# Substitutions in a minibinder against a thioredoxin family protein

The target was a thioredoxin family protein from Pseudarthrobacter psychrotolerans.

Target sequence: MRIELLHIDECPNMAKAQERLESALTALGHSDIPVITRLLASASDIAGTGFAGSPTITLNGSDIFPTGAPADDLACRIYATPSGLAGQPTINQITEALKNNGL

Starting binder sequence: MTKEEFLAVAEKIAKILTEGDYRVLAERFEDDDDAYMLFAELLLPNGNEAPAMFVFLKKSKKLRVSAVFSNGTKKNLKIKESEFDKIEENEFN

Structure prediction before any mutation:
């Protein structure tokens, strides 16, 4: 089982996204699963990763959020949350997305 | 760059992205050590929404803009602070 956090250089939303992903894994009783951070440095790095804007969370190479649209460029991702638009999902959104993907 | 200058540039870009006619349904500004960020839901004249994110990176002095139009089109811009006075001439980089 492989959980990746895909991001671009100088992404201001990366740290909070990682913290929330780790909190969601702990809440699911999966704190033993490491989060692998993966920097995409060029557009050629995107192919085959499931990247849909920075940050993207994948489980076994698939974006855990089904509404994500695949990206072909190094770009930010806009998340819709109960509190409005944001640069990362909430802990609850990540938790539900992980559960929907078999955790 | 100050918060006021950032917001003025973001408004200028929003006008370009929406061809000059839009309304802000919701917006949220963040100022942290690394970036200014503005999240905005823009209402276009045809009634569709265009969520947008504006990020100014304080150290590298670069602006990133992402917008998702209702037809599924995404627009992503990367603009250096040194190029801000040319935005109308270049429209998008």
């Amino acid at each position: 089982m492989r959980i990746e956090l895909l991001h671009i250089d100088e992404c201001p939303n990366m740290a909070k996204a990682q913290e929330r992903l780790e909190s969601a894994l702990t809440a699911l009783g999966h704190s033993d699963i490491p989060v692998i951070t993966r920097l995409l440095a060029s557009a050629s790095d995107i192919a085959g990763t499931g990247f849909a804007g920075s940050p993207t969370i994948t489980l076994n190479g698939s974006d855990i959020f089904p509404t994500g649209a695949p990206a072909d460029d190094l770009a930010c991702r806009i998340y819709a949350t109960p509190s409005g638009l944001a640069g990362q999902p909430t802990i609850n959104q990540i938790t539900e997305a992980l559960k929907n993907n078999g955790l | 760059m100050t918060k006021e200058e950032f917001l003025a540039v973001a408004e200028k870009i929003a006008k370009i992205l929406t061809e000059g006619d839009y309304r802000v349904l919701a917006e949220r500004f963040e100022d942290d050590d690394d970036a200014y960020m503005l999240f905005a839901e823009l209402l276009l004249p045809n009634g569709n929404e265009a969520p947008a994110m504006f990020v100014f990176l304080k150290k590298s002095k670069k602006l990133r803009v992402s917008a998702v139009f209702s037809n599924g089109t995404k627009k992503n811009l990367k603009i250096k602070e040194s190029e801000f006075d040319k935005i109308e001439e270049n429209e998008f980089n």

All structures and changes in binding described here were computed, not measured.

## Trial 1: S60K/K74L

The binder's loop residue S60 hydrogen-bonded to target E10, and its K74, on strand 5, to the backbone of target A69. For the S60K/K74L variant, binding was expected to be weaker than for the starting design, which remained the reference, the best design so far. K60 only grazed target D9, L74 rested against target A75, and binder R64 lost its bonds to the backbone of target D9 and E10. Disturbance around this acidic loop may have mattered, but neither substitution was isolated.

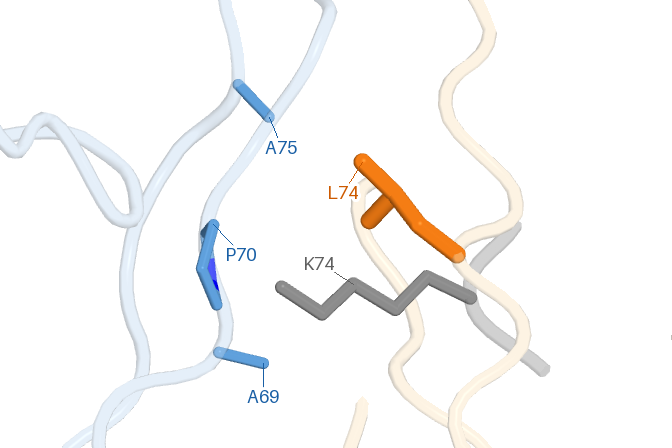
K74L beside target A69, P70 and A75, with the old side chain in gray, the new one in orange and target residues in blue. Each close-up shows one of several predicted models, with close polar atoms joined by dashes; the text follows the consensus of the predictions, so the two can differ.

## Trial 2: R64H

On binder strand 4, R64 lay against target I8 and C76 and hydrogen-bonded to the backbone of target D9 and E10. With histidine in its place, predicted affinity held, and the reference was unchanged. H64 kept the packing, although both bonds disappeared, as did the salt bridge from binder K62 to target E10. Covering I8 and C76 may have been this position's more important role.

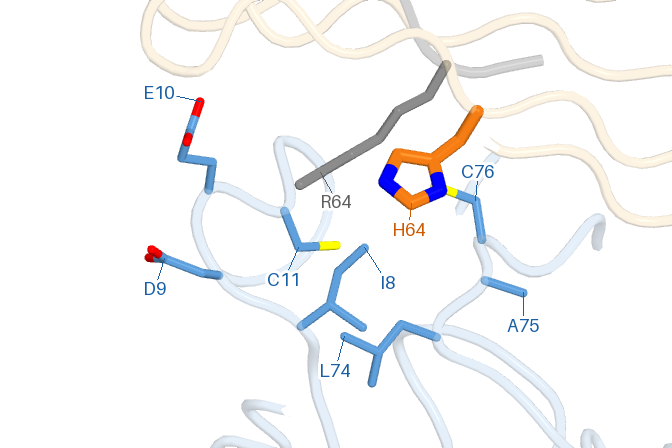
R64H among target I8, D9, E10 and C76.

## Trial 3: R28E/R64H

Here R64H was paired with a charge reversal at binder R28, on strand 1, which hydrogen-bonded to the backbone of target L85. The substitutions reduced predicted affinity and were dropped. E28 made no lasting contact, while H64 packed as before. Since R64H alone had been neutral, R28E was the likely cause, perhaps because a negative charge was poorly suited to the target's nearby backbone carbonyls.

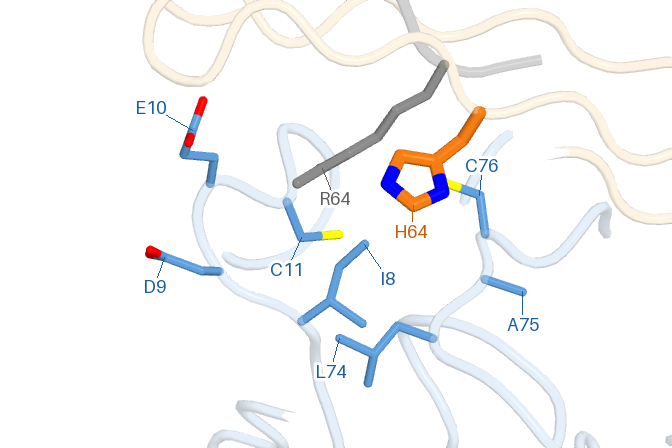
R64H in the double variant, with target I8, D9, E10 and C76.

## Trial 4: F39L

The binder's F39, on strand 2, covered target L85, A86 and G87. Compared with the reference, the binder carrying F39L showed no change in computed affinity and was not retained. Leucine still met target L85 and A86 and exchanged G87 for I78, suggesting that this nonpolar patch did not require an aromatic ring.

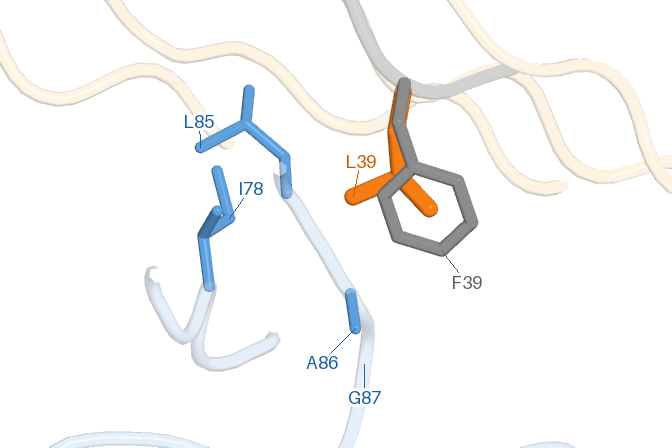
F39L with target I78, L85, A86 and G87.

## Trial 5: A52W

Binder A52, on strand 3, only brushed target I78 and L85. In the prediction, A52W left binding just as tight, and alanine stayed. Tryptophan made the same marginal contacts, so its bulk probably buried little additional target surface.

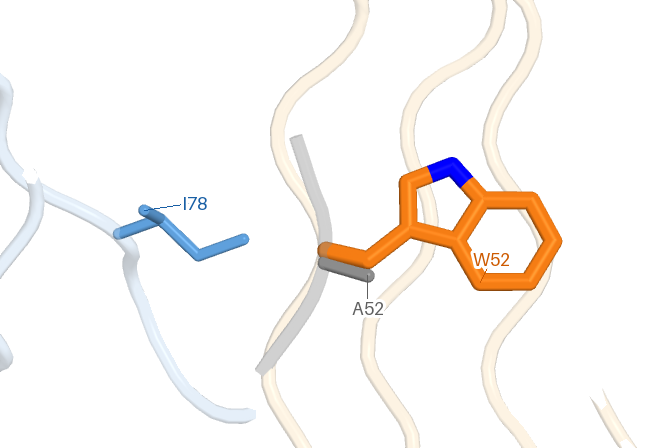
A52W near target I78.

## Trial 6: K74T

This trial shortened binder K74, the hydrogen-bond partner of the target A69 backbone, to threonine. Binding was expected to be on par with the reference, which was kept. T74 had no persistent contact with the target, implying that the lysine's bond contributed little.

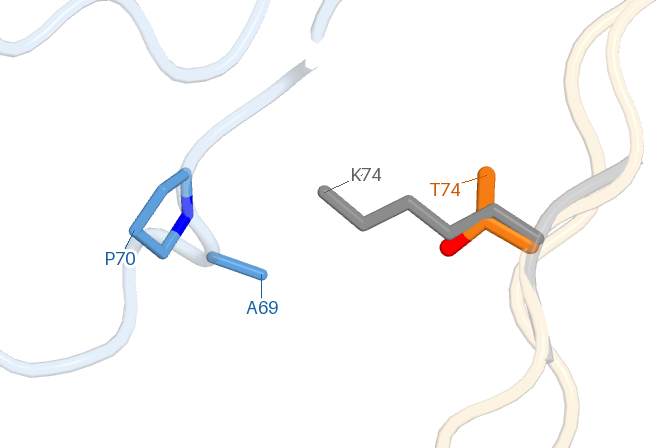
K74T near target A69 and P70.

## Trial 7: M37Q

On binder strand 2, M37 rested against target P12. When glutamine replaced it, predicted affinity rose, and this variant became the reference. Q37 preserved the proline contact and added a hydrogen bond to N13 in a target helix, while binder P51 gained contact with target I78. Glutamine probably suited the site because it offered a reach similar to methionine's, with an amide tip for the neighboring polar group.

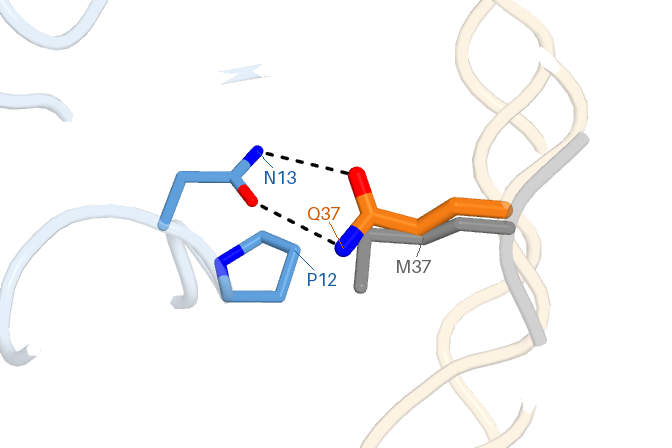
M37Q with target P12 and N13.

## Trial 8: A52M/L57F

Both positions lay on binder strand 3, where A52 skimmed target I78 and L85 and L57 leaned on target E10. The substitutions were neutral with respect to predicted affinity and were not kept. M52 remained peripheral, and F57 still met E10. Neighboring contacts were both gained and lost, but neither larger side chain found a new partner, which may explain the result.

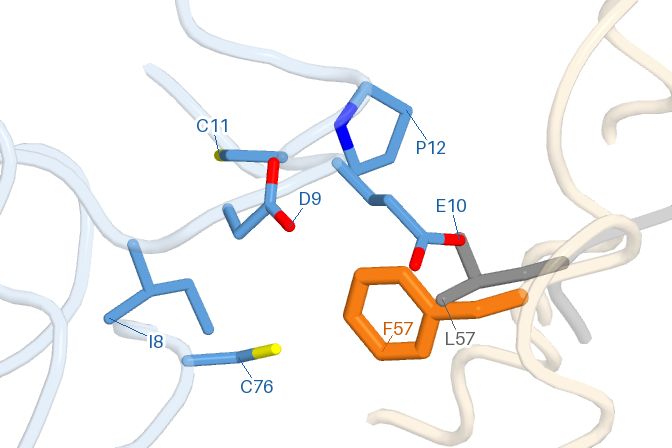
L57F beside target D9, E10, C11 and P12.

## Trial 9: K74R

In the current reference, binder K74 made only glancing contact with target A69 and P70. The binder carrying K74R showed no change in modelled affinity, so lysine stayed. Arginine hydrogen-bonded to the backbone of the target's A52 and A69 and lay against its A69 and A71. The cost of ordering a flexible side chain and stripping away its water may have offset these additions.

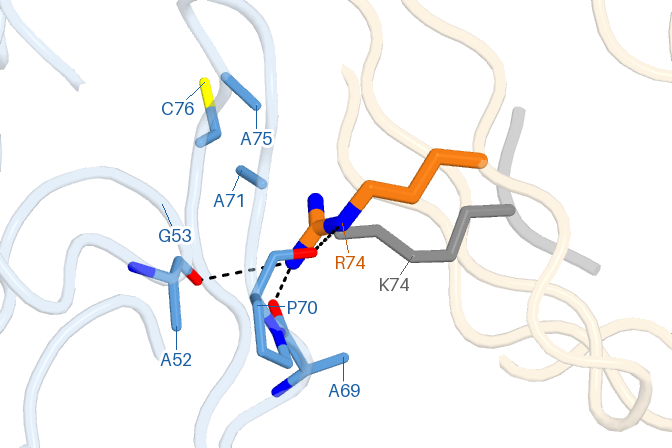
K74R with target A52, A69, P70 and A71.

## Trial 10: D34Q/P51N

The binder's loop residue D34 had no stable target contact, whereas its P51, on strand 3, sat against target I78 and L85. D34Q/P51N was predicted to tighten binding and joined M37Q in the new reference. Q34 and binder L57 both reached target P12, and N51 kept the contacts of the residue it replaced. Fuller enclosure of P12 was a plausible reason, although neither substitution was tested alone.

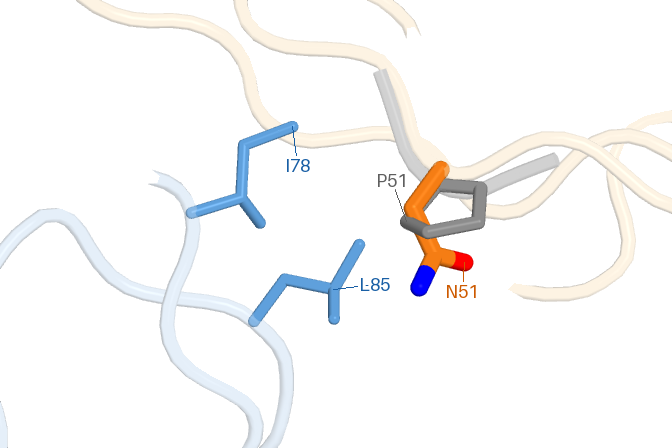
P51N with target I78 and L85.

## Trial 11: R28K/A50V

Binder R28 donated a hydrogen bond to the target L85 backbone, while binder A50, on strand 3, had no regular partner. For R28K/A50V, binding was expected to match the reference, which stood. Lysine preserved both the bond and the positive charge, and V50 stayed out of contact, so the target probably met much the same surface.

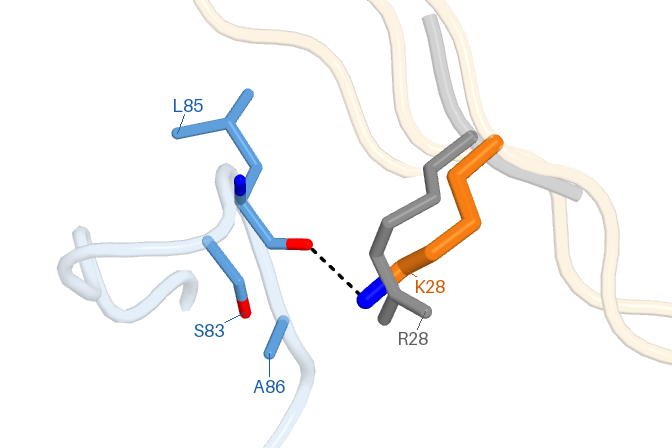
R28K near target S83, L85 and A86.

## Trial 12: R28Y/S60K

This pair replaced two of the binder's hydrogen-bond donors, R28 at the target L85 backbone and S60 at target E10. With both substitutions in place, predicted affinity fell, and they were discarded. Y28 scarcely reached L85. K60 formed salt bridges with target D9 and E10, but binder L57 lost contact with target E10 and P12. The new charge pairs apparently failed to repay these losses, though the blame could not be divided between the substitutions.

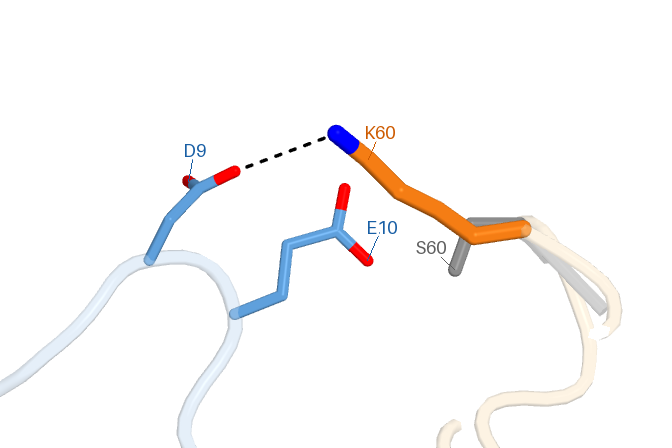
S60K beside target D9 and E10.

## Trial 13: R28K/K59R

Lysine again replaced binder R28, the partner of the target L85 backbone, and arginine replaced binder K59, a loop residue without lasting target contact. The substitutions were computed to be neutral for affinity and were not adopted. K28 maintained the hydrogen bond and R59 remained unengaged, consistent with two conservative exchanges.

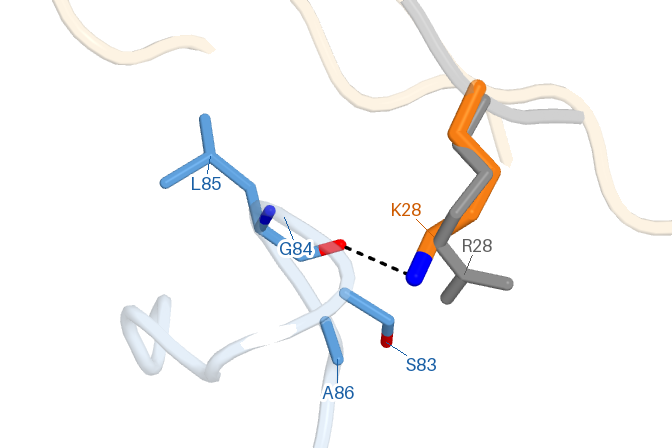
R28K with target S83, G84, L85 and A86.

## Trial 14: K59R

The binder's unengaged K59 was next changed alone. Relative to the reference, K59R brought no change in predicted affinity and was set aside. Arginine merely grazed target E10, probably too loosely for their opposite charges to add anything.

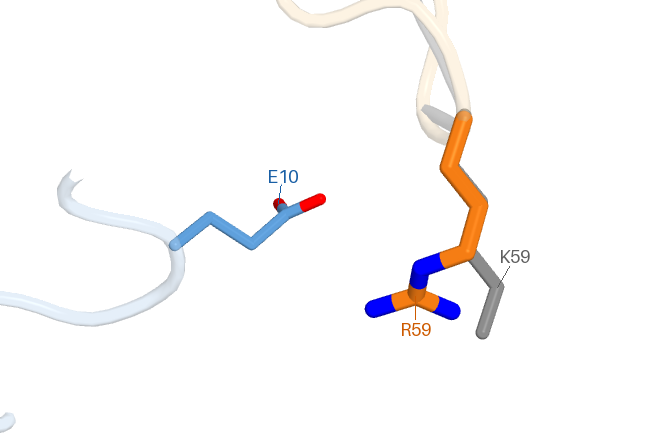
K59R near target E10.

## Trial 15: E27D

E27, on binder strand 1, made no sustained contact with the target. As modelled, E27D left binding just as tight, and the reference stood. Aspartate also stayed clear of the target, so shortening the side chain while keeping its charge presumably had little effect on the interface.

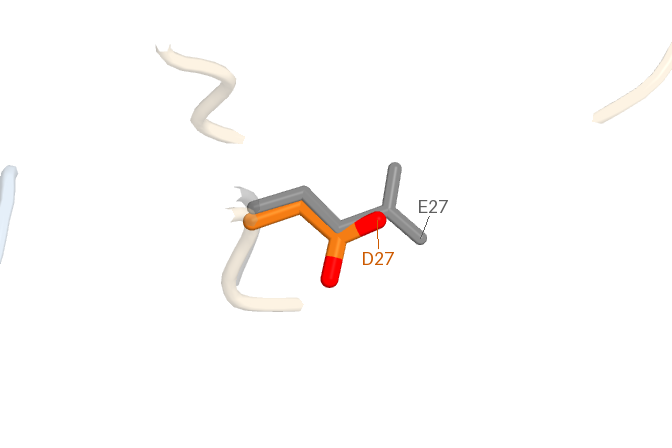
E27D, with no target residue close enough to be drawn.

## Trial 16: R28I/A52I

Isoleucine replaced both binder R28, which bonded to the target L85 backbone, and binder A52, at the fringe of target I78 and L85. Binding was expected to be on par with the reference, and the pair was not carried forward. I28 lost the hydrogen bond but settled against target G84, while I52 only brushed target I78. The bond thus appeared dispensable here, possibly because packing compensated.

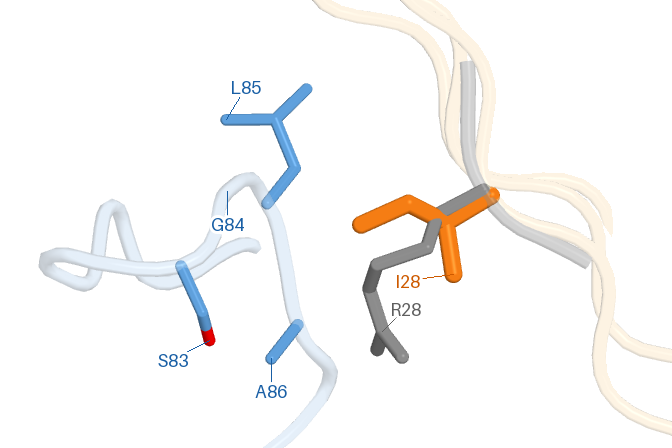
R28I with target S83, G84, L85 and A86.

## Trial 17: V55W/K78R

Binder V55, on strand 3, touched target P12. Binder K78, on strand 5, formed a salt bridge with target D73 and a hydrogen bond to the target L74 backbone. When V55W/K78R was introduced, predicted affinity fell, and the reference was retained.

W55 spread across target I8, C11, P12 and C76, and R78 kept only the salt bridge. Binder L57 lost target P12, and binder R64 lost its bonds to the target backbone. Tryptophan may have crowded its neighbors, but its effect could not be separated from that of K78R.

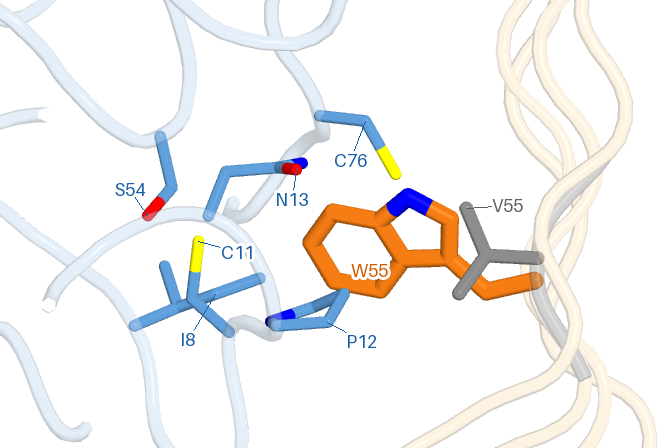
V55W among target I8, C11, P12 and C76.

## The final design: D34Q/M37Q/P51N

The best design came from trial 10 and was predicted to bind far better than the starting binder, with a confidently modelled interface.

Final binder sequence: MTKEEFLAVAEKIAKILTEGDYRVLAERFEDDDQAYQLFAELLLPNGNEANAMFVFLKKSKKLRVSAVFSNGTKKNLKIKESEFDKIEENEFN

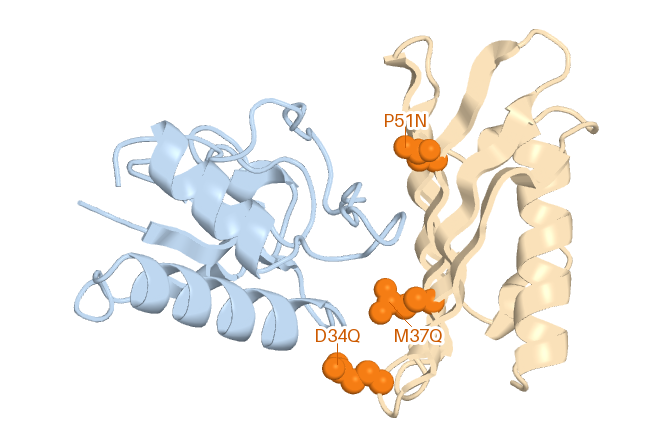
The final complex, with the target in pale blue, the binder in pale orange and the substituted side chains Q34, Q37 and N51 as orange spheres.

## What the target wants from a binder

The predictions favored surrounding target P12 with small or medium side chains, here binder Q34, A35, Q37, V55 and L57. The clearest single gain came from an amide at position 37 that also bonded to target N13. Q34 and N51 were supported only as a pair.

The target's nonpolar loop residues C76, I78, L85 and A86 were covered mainly by binder F39, N51 and M53, with leucine equally acceptable at 39. Binder position 64 took either arginine or histidine against target I8 and C76, and position 28 accepted arginine, lysine or, alongside A52I, isoleucine. Binder S60 and K62 supplied a hydroxyl and a positive charge to target E10, and binder K78 paired with target D73.

The predictions disfavored glutamate at binder position 28, tested with R64H, as well as V55W/K78R and both combinations containing S60K. Larger side chains at peripheral binder positions 50, 52, 59 and 74 brought no predicted benefit, even when they added contacts.